A binder for this site had to cover a mostly helical surface on which greasy side chains lay among charged and polar ones. Burying the first kind is favorable, but burying the second costs energy unless a partner replaces the lost water. The target was a cyclase from Eubacteriales, or possibly one domain of it, and the binder was a nanobody.

Target sequence: MINPAMIFKIKSSWERFTASHPKFPKFLQAAAANDVMREGTILEINITTPEGRELSTNLKLTTDDLQLIDDIKNMTR

Starting nanobody: QVQLVETGGGLVQAGGSLRLSCAASGNIDDFDFLGWYRQAPGKQRELVAAIIFRDGLFYADSVQGRFTISRDNAKNAVYLQMNSLTPEDTAVYFCNAMIVIPLDPDKPDNYWGQGTQVTVSS

Every structure here was predicted, and every verdict on binding was computed from those models rather than measured. Residues are numbered sequentially along each chain, not by an antibody scheme.

In the starting model, the binder's CDR3 ran along a target helix. Its M98 lay against target F8 and K11, V100 against I7, I10 and K11, I101 against I10 and W14, and L103 against W14 and L28. Target K11 hydrogen-bonded to the backbone of binder I99 and formed a salt bridge with binder D109, which also sat near the like charge of target E15. Target W14 both touched binder P102 and bonded to its backbone. CDR2 covered the target's N-terminal residues and reached its C-terminal R77, while binder F33 in CDR1 met target F8 and framework L47 met target P4. Each step made replacements in the best design so far, the parent sequence.

Step 1 was L57→F + L103→W, in CDR2 and CDR3, and predicted binding to the target was far lower. In the parent, L57 had shared a backbone hydrogen bond with target I2, and L103 had rested on target W14 and L28. The variant could not be placed reliably, so there were no new contacts to read. An indole may have been too bulky for the leucine's place, but the two replacements could not be judged separately. Neither was kept.

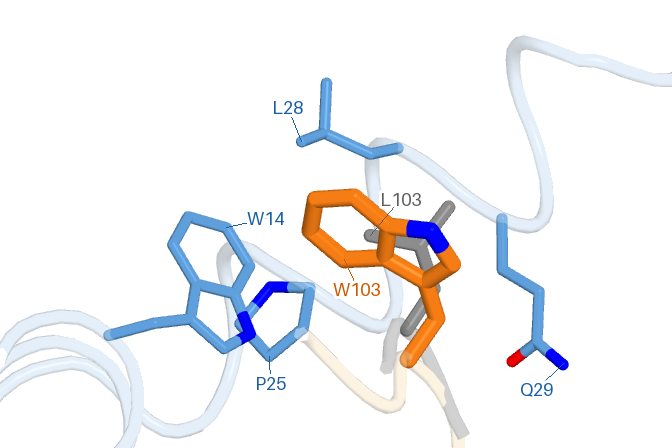
L103→W is overlaid on the earlier pose, with the old side chain gray, the new one orange, and target W14, P25, L28 and Q29 blue. Each close-up shows one of several predicted models, with close polar atoms joined by dashes; the text follows the consensus of the predictions, so the two can differ.

In step 2, adding F53→Y + Y59→K + V100→F was expected to make binding far weaker. In CDR2, F53 had covered target I7 and T76, and Y59 had covered M1, while V100 in CDR3 had nestled against the helix. No trustworthy arrangement emerged for the variant. A buried hydroxyl, a lost aromatic contact or crowding at position 100 could each have contributed, and the starting design remained the parent.

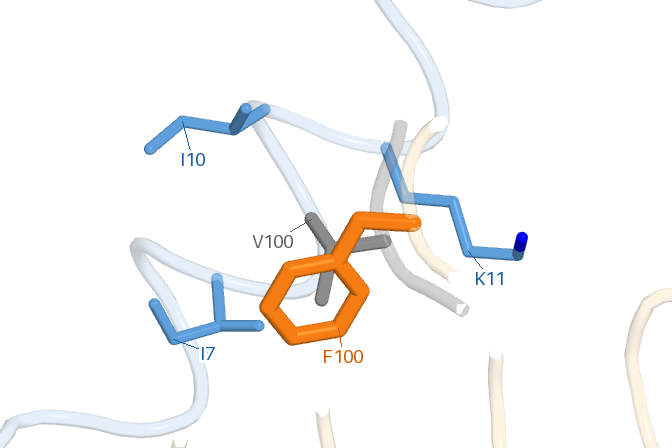
V100→F is superimposed on the earlier pose beside target I7, I10 and K11.

After D32→S + V100→I in step 3, modelled binding was better than that of the parent sequence. D32 in CDR1 had lacked a steady partner, whereas the serine hydrogen-bonded to the backbone of target R77, and binder D29 gained a backbone hydrogen bond to that residue too. I100 retained target I7 and K11 but no longer leaned on I10. A small neutral residue perhaps let CDR1 approach the end of the target chain, though the isoleucine's extra carbon may also have helped. Both replacements were carried forward.

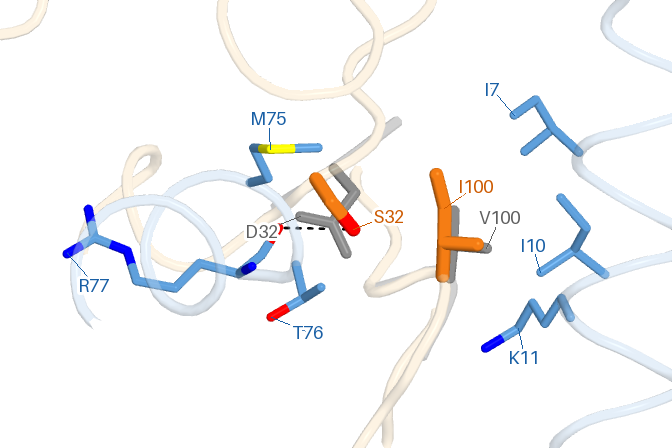
V100→I and D32→S are shown with target I7, I10, K11, M75, T76 and R77.

In step 4, computed binding by the D29→S variant resembled that of the parent sequence. This CDR1 position made the same backbone hydrogen bond to target R77 with either residue, suggesting that its negative charge contributed little. The parent kept its aspartate.

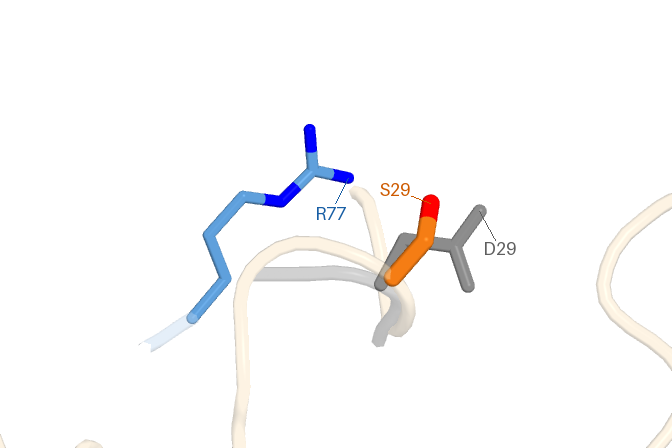
D29→S appears next to target R77.

For I101→N + P102→Y in step 5, predicted binding was much lower. These CDR3 neighbors had both lain on target W14, with I101 also reaching I10 and the P102 backbone bonding to the tryptophan. The variant's position on the target was uncertain. Asparagine is a poor match for a greasy patch, and losing proline can loosen a loop, so either could have done the damage. Both were dropped.

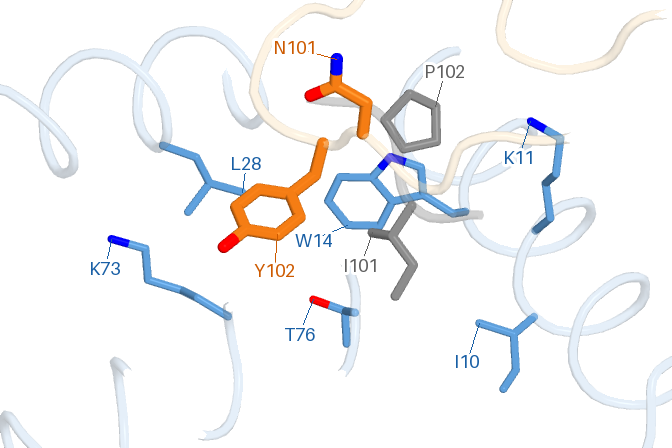
P102→Y and I101→N are drawn with target I10, K11, W14, L28, K73 and T76.

Step 6 added I52→L + L103→I, which was expected to weaken binding. Position 52 in CDR2 now touched target I2 as well as I7. Position 103 held on to target L28 and Q29 but exchanged W14 for T76. Elsewhere, binder I100 came away from target K11, and binder D29 lost its bond to R77. Moving a branch point preserves a side chain's size but alters its shape, and here that seemed enough to disturb the fit. The parent stood.

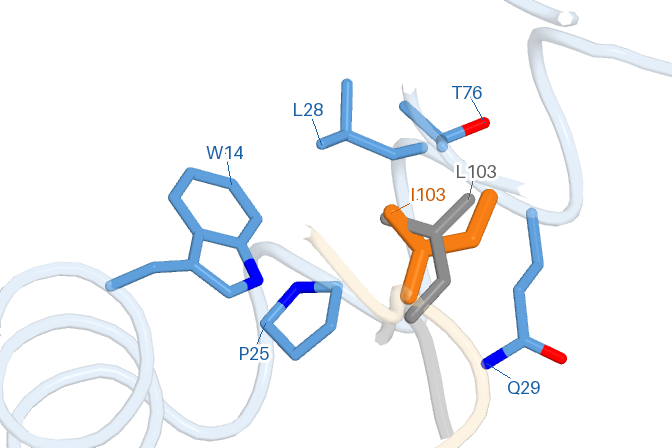
L103→I is seen among target W14, P25, L28, Q29 and T76.

Modelled binding after S32→Y + I52→L, in step 7, was worse than that of the parent sequence. The tyrosine lay against target N74 and R77 in place of the serine's hydrogen bonds, and position 52 shifted from target I7 to I2. Binder F53 picked up target I2 and L103 picked up P25, but I100 again lost K11. The new contacts apparently did not repay what was given up, and the pair was set aside.

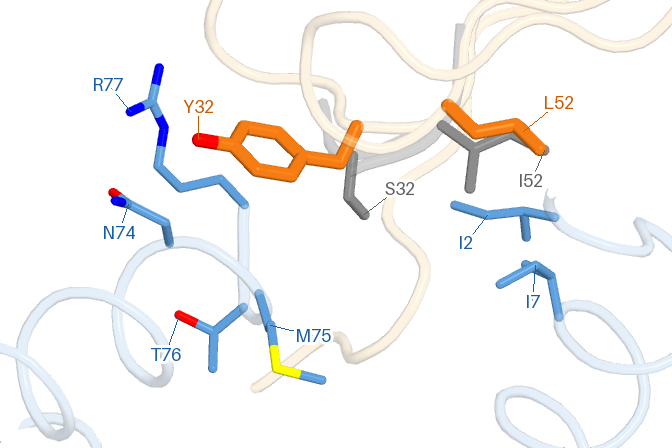
S32→Y and I52→L are shown with target I2, I7 and N74 through R77.

In step 8, predicted binding by the L103→I + D104→G variant trailed that of the parent sequence. L103 had spanned target W14, L28 and Q29, with a backbone hydrogen bond to Q29, but the isoleucine reached only L28. Position 104 merely grazed the target before and after. The loss of W14 echoed step 6 and pointed toward the isoleucine, although glycine could also have made CDR3 floppier. Neither was retained.

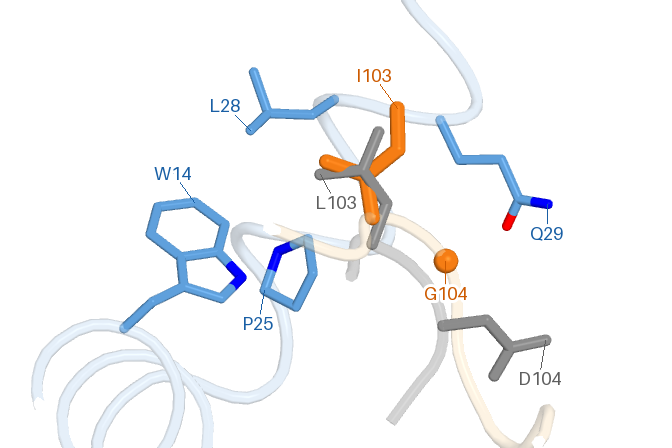
L103→I and D104→G appear beside target W14, P25, L28 and Q29.

For P105→L alone, in step 9, computed binding was higher. The proline had made no lasting contact, whereas the leucine settled on target P25, as did binder L103. The gain came even though binder S32 traded its hydrogen bonds to target R77 for simple contact and F53 let go of target M75. Extending the nonpolar face of CDR3 was the likely benefit, perhaps helped by a freer backbone. This variant became the parent.

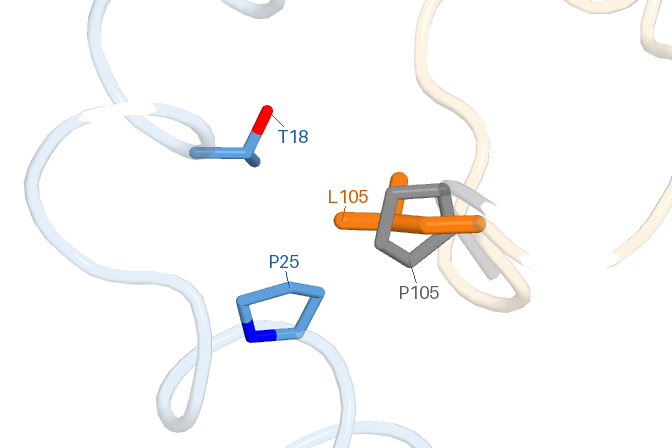
P105→L is drawn with target T18 and P25.

In step 10, adding P102→R was expected to leave binding about the same. The backbone hydrogen bond to target W14 survived, but the proline's snug contact with that ring did not. Binder I101 also lost target I10, while L105 gained P22. Proline itself therefore seemed dispensable, which shifted suspicion in step 5 toward the asparagine without clearing the tyrosine. The arginine was not adopted.

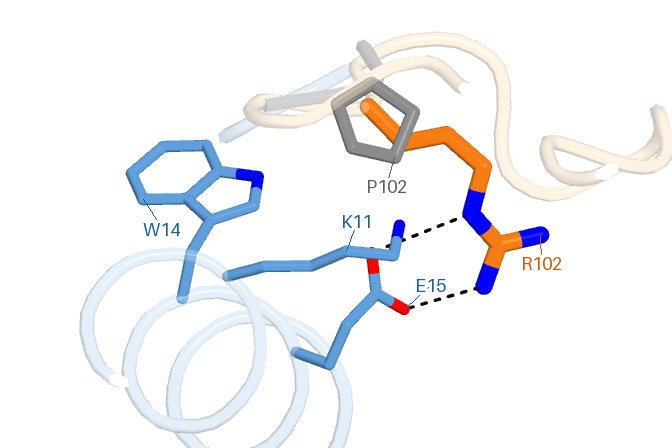
P102→R is shown near target K11, W14 and E15.

After D29→Q + R54→K + Y59→M in step 11, predicted binding was on par with that of the parent sequence. Position 29 only brushed target R77 in either form, and K54 in CDR2 lacked the backbone hydrogen bond that R54 had made there. M59 closed onto target M1, which the tyrosine had by then only skimmed, while binder F58 lost it. These changes at the target's chain ends were either minor or offsetting, and the parent was unchanged.

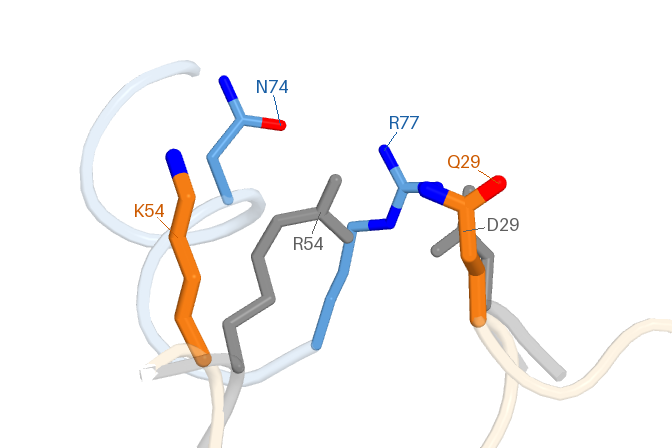
R54→K and D29→Q appear with target N74 and R77.

In step 12, modelled binding by the F31→N + D104→E + L105→F variant fell far behind that of the parent sequence. The contacts did not explain it. Position 31 in CDR1 lost only a glancing touch on target R77, E104 gained a hydrogen bond to target Q29, F105 stayed on P25, and binder D30 gained a salt bridge with R77. F31 may have supported the binder's own loops, but that was conjecture. All three were discarded.

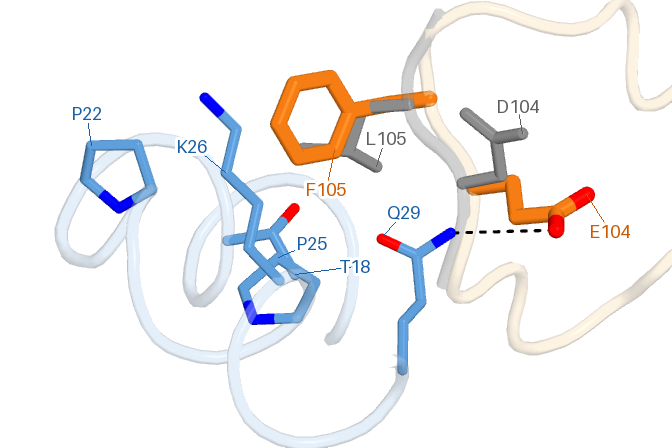
L105→F and D104→E are seen against target T18, P22, P25, K26 and Q29.

For G56→N in step 13, predicted binding held steady. The asparagine gave this CDR2 position a real contact with target I2, which glycine had scarcely reached, but binder F58 lost target M1. The exchange looked roughly even, and the parent kept its glycine.

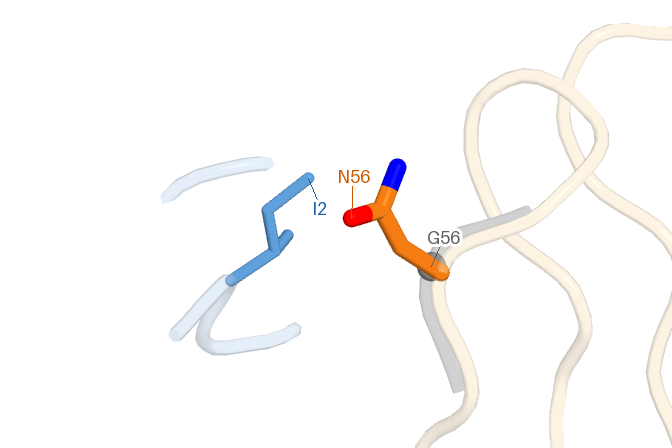
G56→N is shown beside target I2.

Step 14 added D29→Q + S32→W + I100→F, and binding was expected to be much weaker. D29 had been at the fringe of target R77, S32 directly against it, and I100 on target I7 and K11. The variant had no dependable binding geometry. Since Q29 had been tolerated in step 11, the large aromatics were the likelier cause, and F100 had also been part of the collapse in step 2. None was kept.

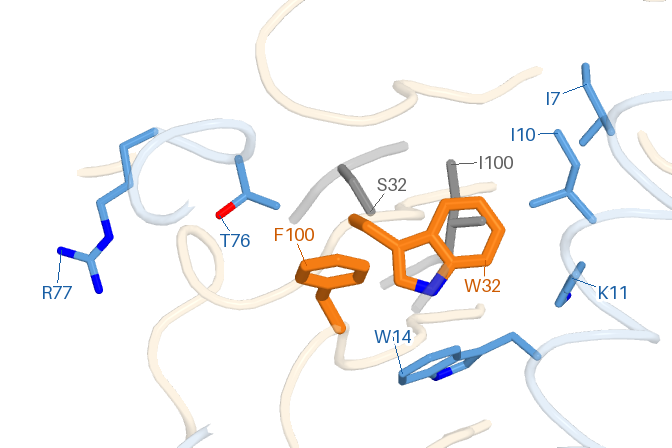
S32→W and I100→F are drawn with target I7, I10, K11, W14, T76 and R77.

After G56→N + I101→F + N110→D in step 15, computed binding was better than that of the parent sequence. N56 again lay on target I2, F101 covered I10 and W14 as the isoleucine had, and binder F53 regained target M75. Position 110 in CDR3 had no steady partner in either form. Because N56 alone had made no difference, a broader aromatic surface against W14 was an appealing explanation, though an indirect effect of D110 or of the combination remained possible. All three were carried forward.

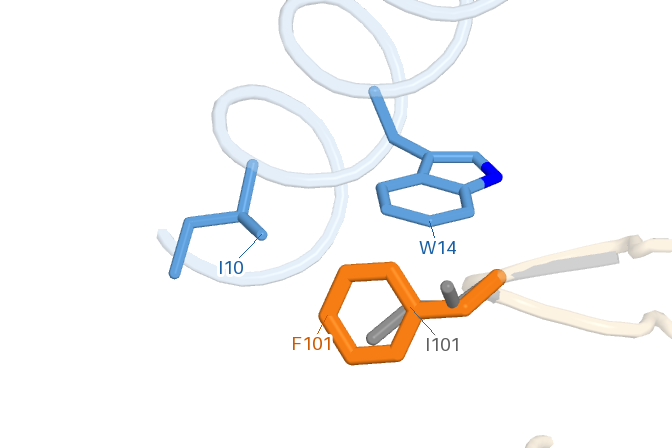
I101→F appears with target I10 and W14.

In step 16, predicted binding by the D30→E + I100→N + L103→I variant lagged far behind that of the parent sequence. D30 in CDR1 had formed a salt bridge with target R77, I100 had sat on I7, and L103 had spanned W14, P25, L28 and Q29. No convincing complex was obtained. A polar amide at position 100 probably suited its nonpolar neighbor poorly, and I103 had accompanied earlier losses, but the longer acid could not be excluded. The parent was retained.

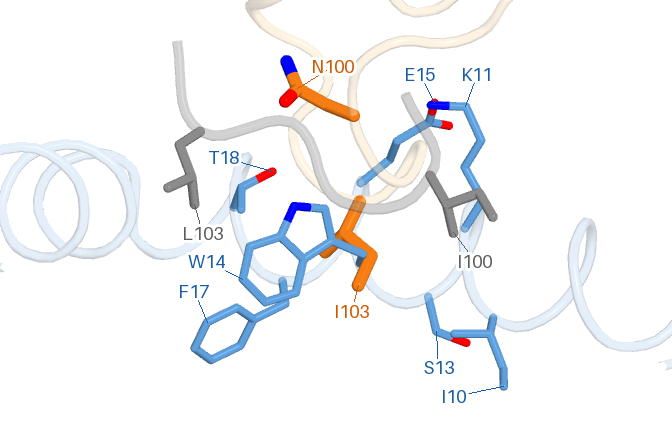
L103→I and I100→N are overlaid on the earlier pose with target I10, K11, S13, W14, E15, F17 and T18.

The best design overall came from step 15 and carried D32→S + G56→N + V100→I + I101→F + P105→L + N110→D. Its predicted binding was far better than that of the starting nanobody, although the modelled interface was only moderately certain.

Final nanobody: QVQLVETGGGLVQAGGSLRLSCAASGNIDDFSFLGWYRQAPGKQRELVAAIIFRDNLFYADSVQGRFTISRDNAKNAVYLQMNSLTPEDTAVYFCNAMIIFPLDLDKPDDYWGQGTQVTVSS

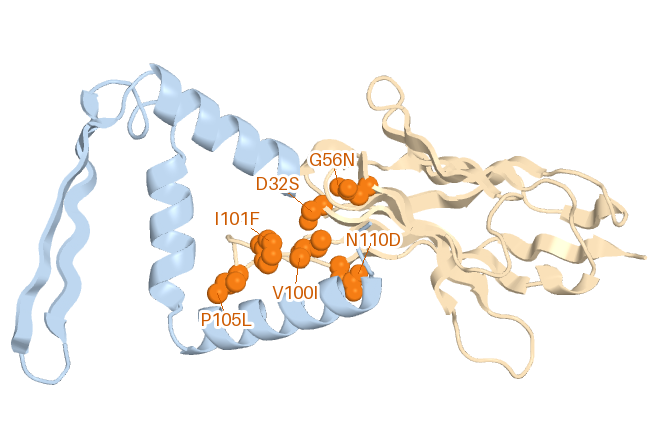
The whole final complex shows the target in pale blue and the binder in pale orange, with side chains that differ from the start as orange spheres.

Taken together, the predictions favored a hydrophobic CDR3 stretching from target I7 and F8, across W14, to P25 and L28. On the binder, that meant methionine at 98, a compact aliphatic residue at 100, a large nonpolar one such as phenylalanine at 101, and leucines at 103 and 105. Only L105 was shown to help on its own. The backbone at 99 and 102 supplied hydrogen bonds to target K11 and W14, and D109 paired with K11. Binder F33, L47, I52, F53 and F58 covered the target's nonpolar N-terminal region, while a small residue at 32 and aspartate at 30 faced R77. Binder positions 29, 54, 56, 59 and 102 each tolerated some change.

The predictions disfavored designs with aromatics at binder positions 32, 100 or 103, asparagine at 100 or 101, or leucine and isoleucine interchanged at 52 or 103, as well as the combination F31→N + D104→E + L105→F. Each of these was tried alongside other replacements, so they were grounds for caution rather than individual verdicts.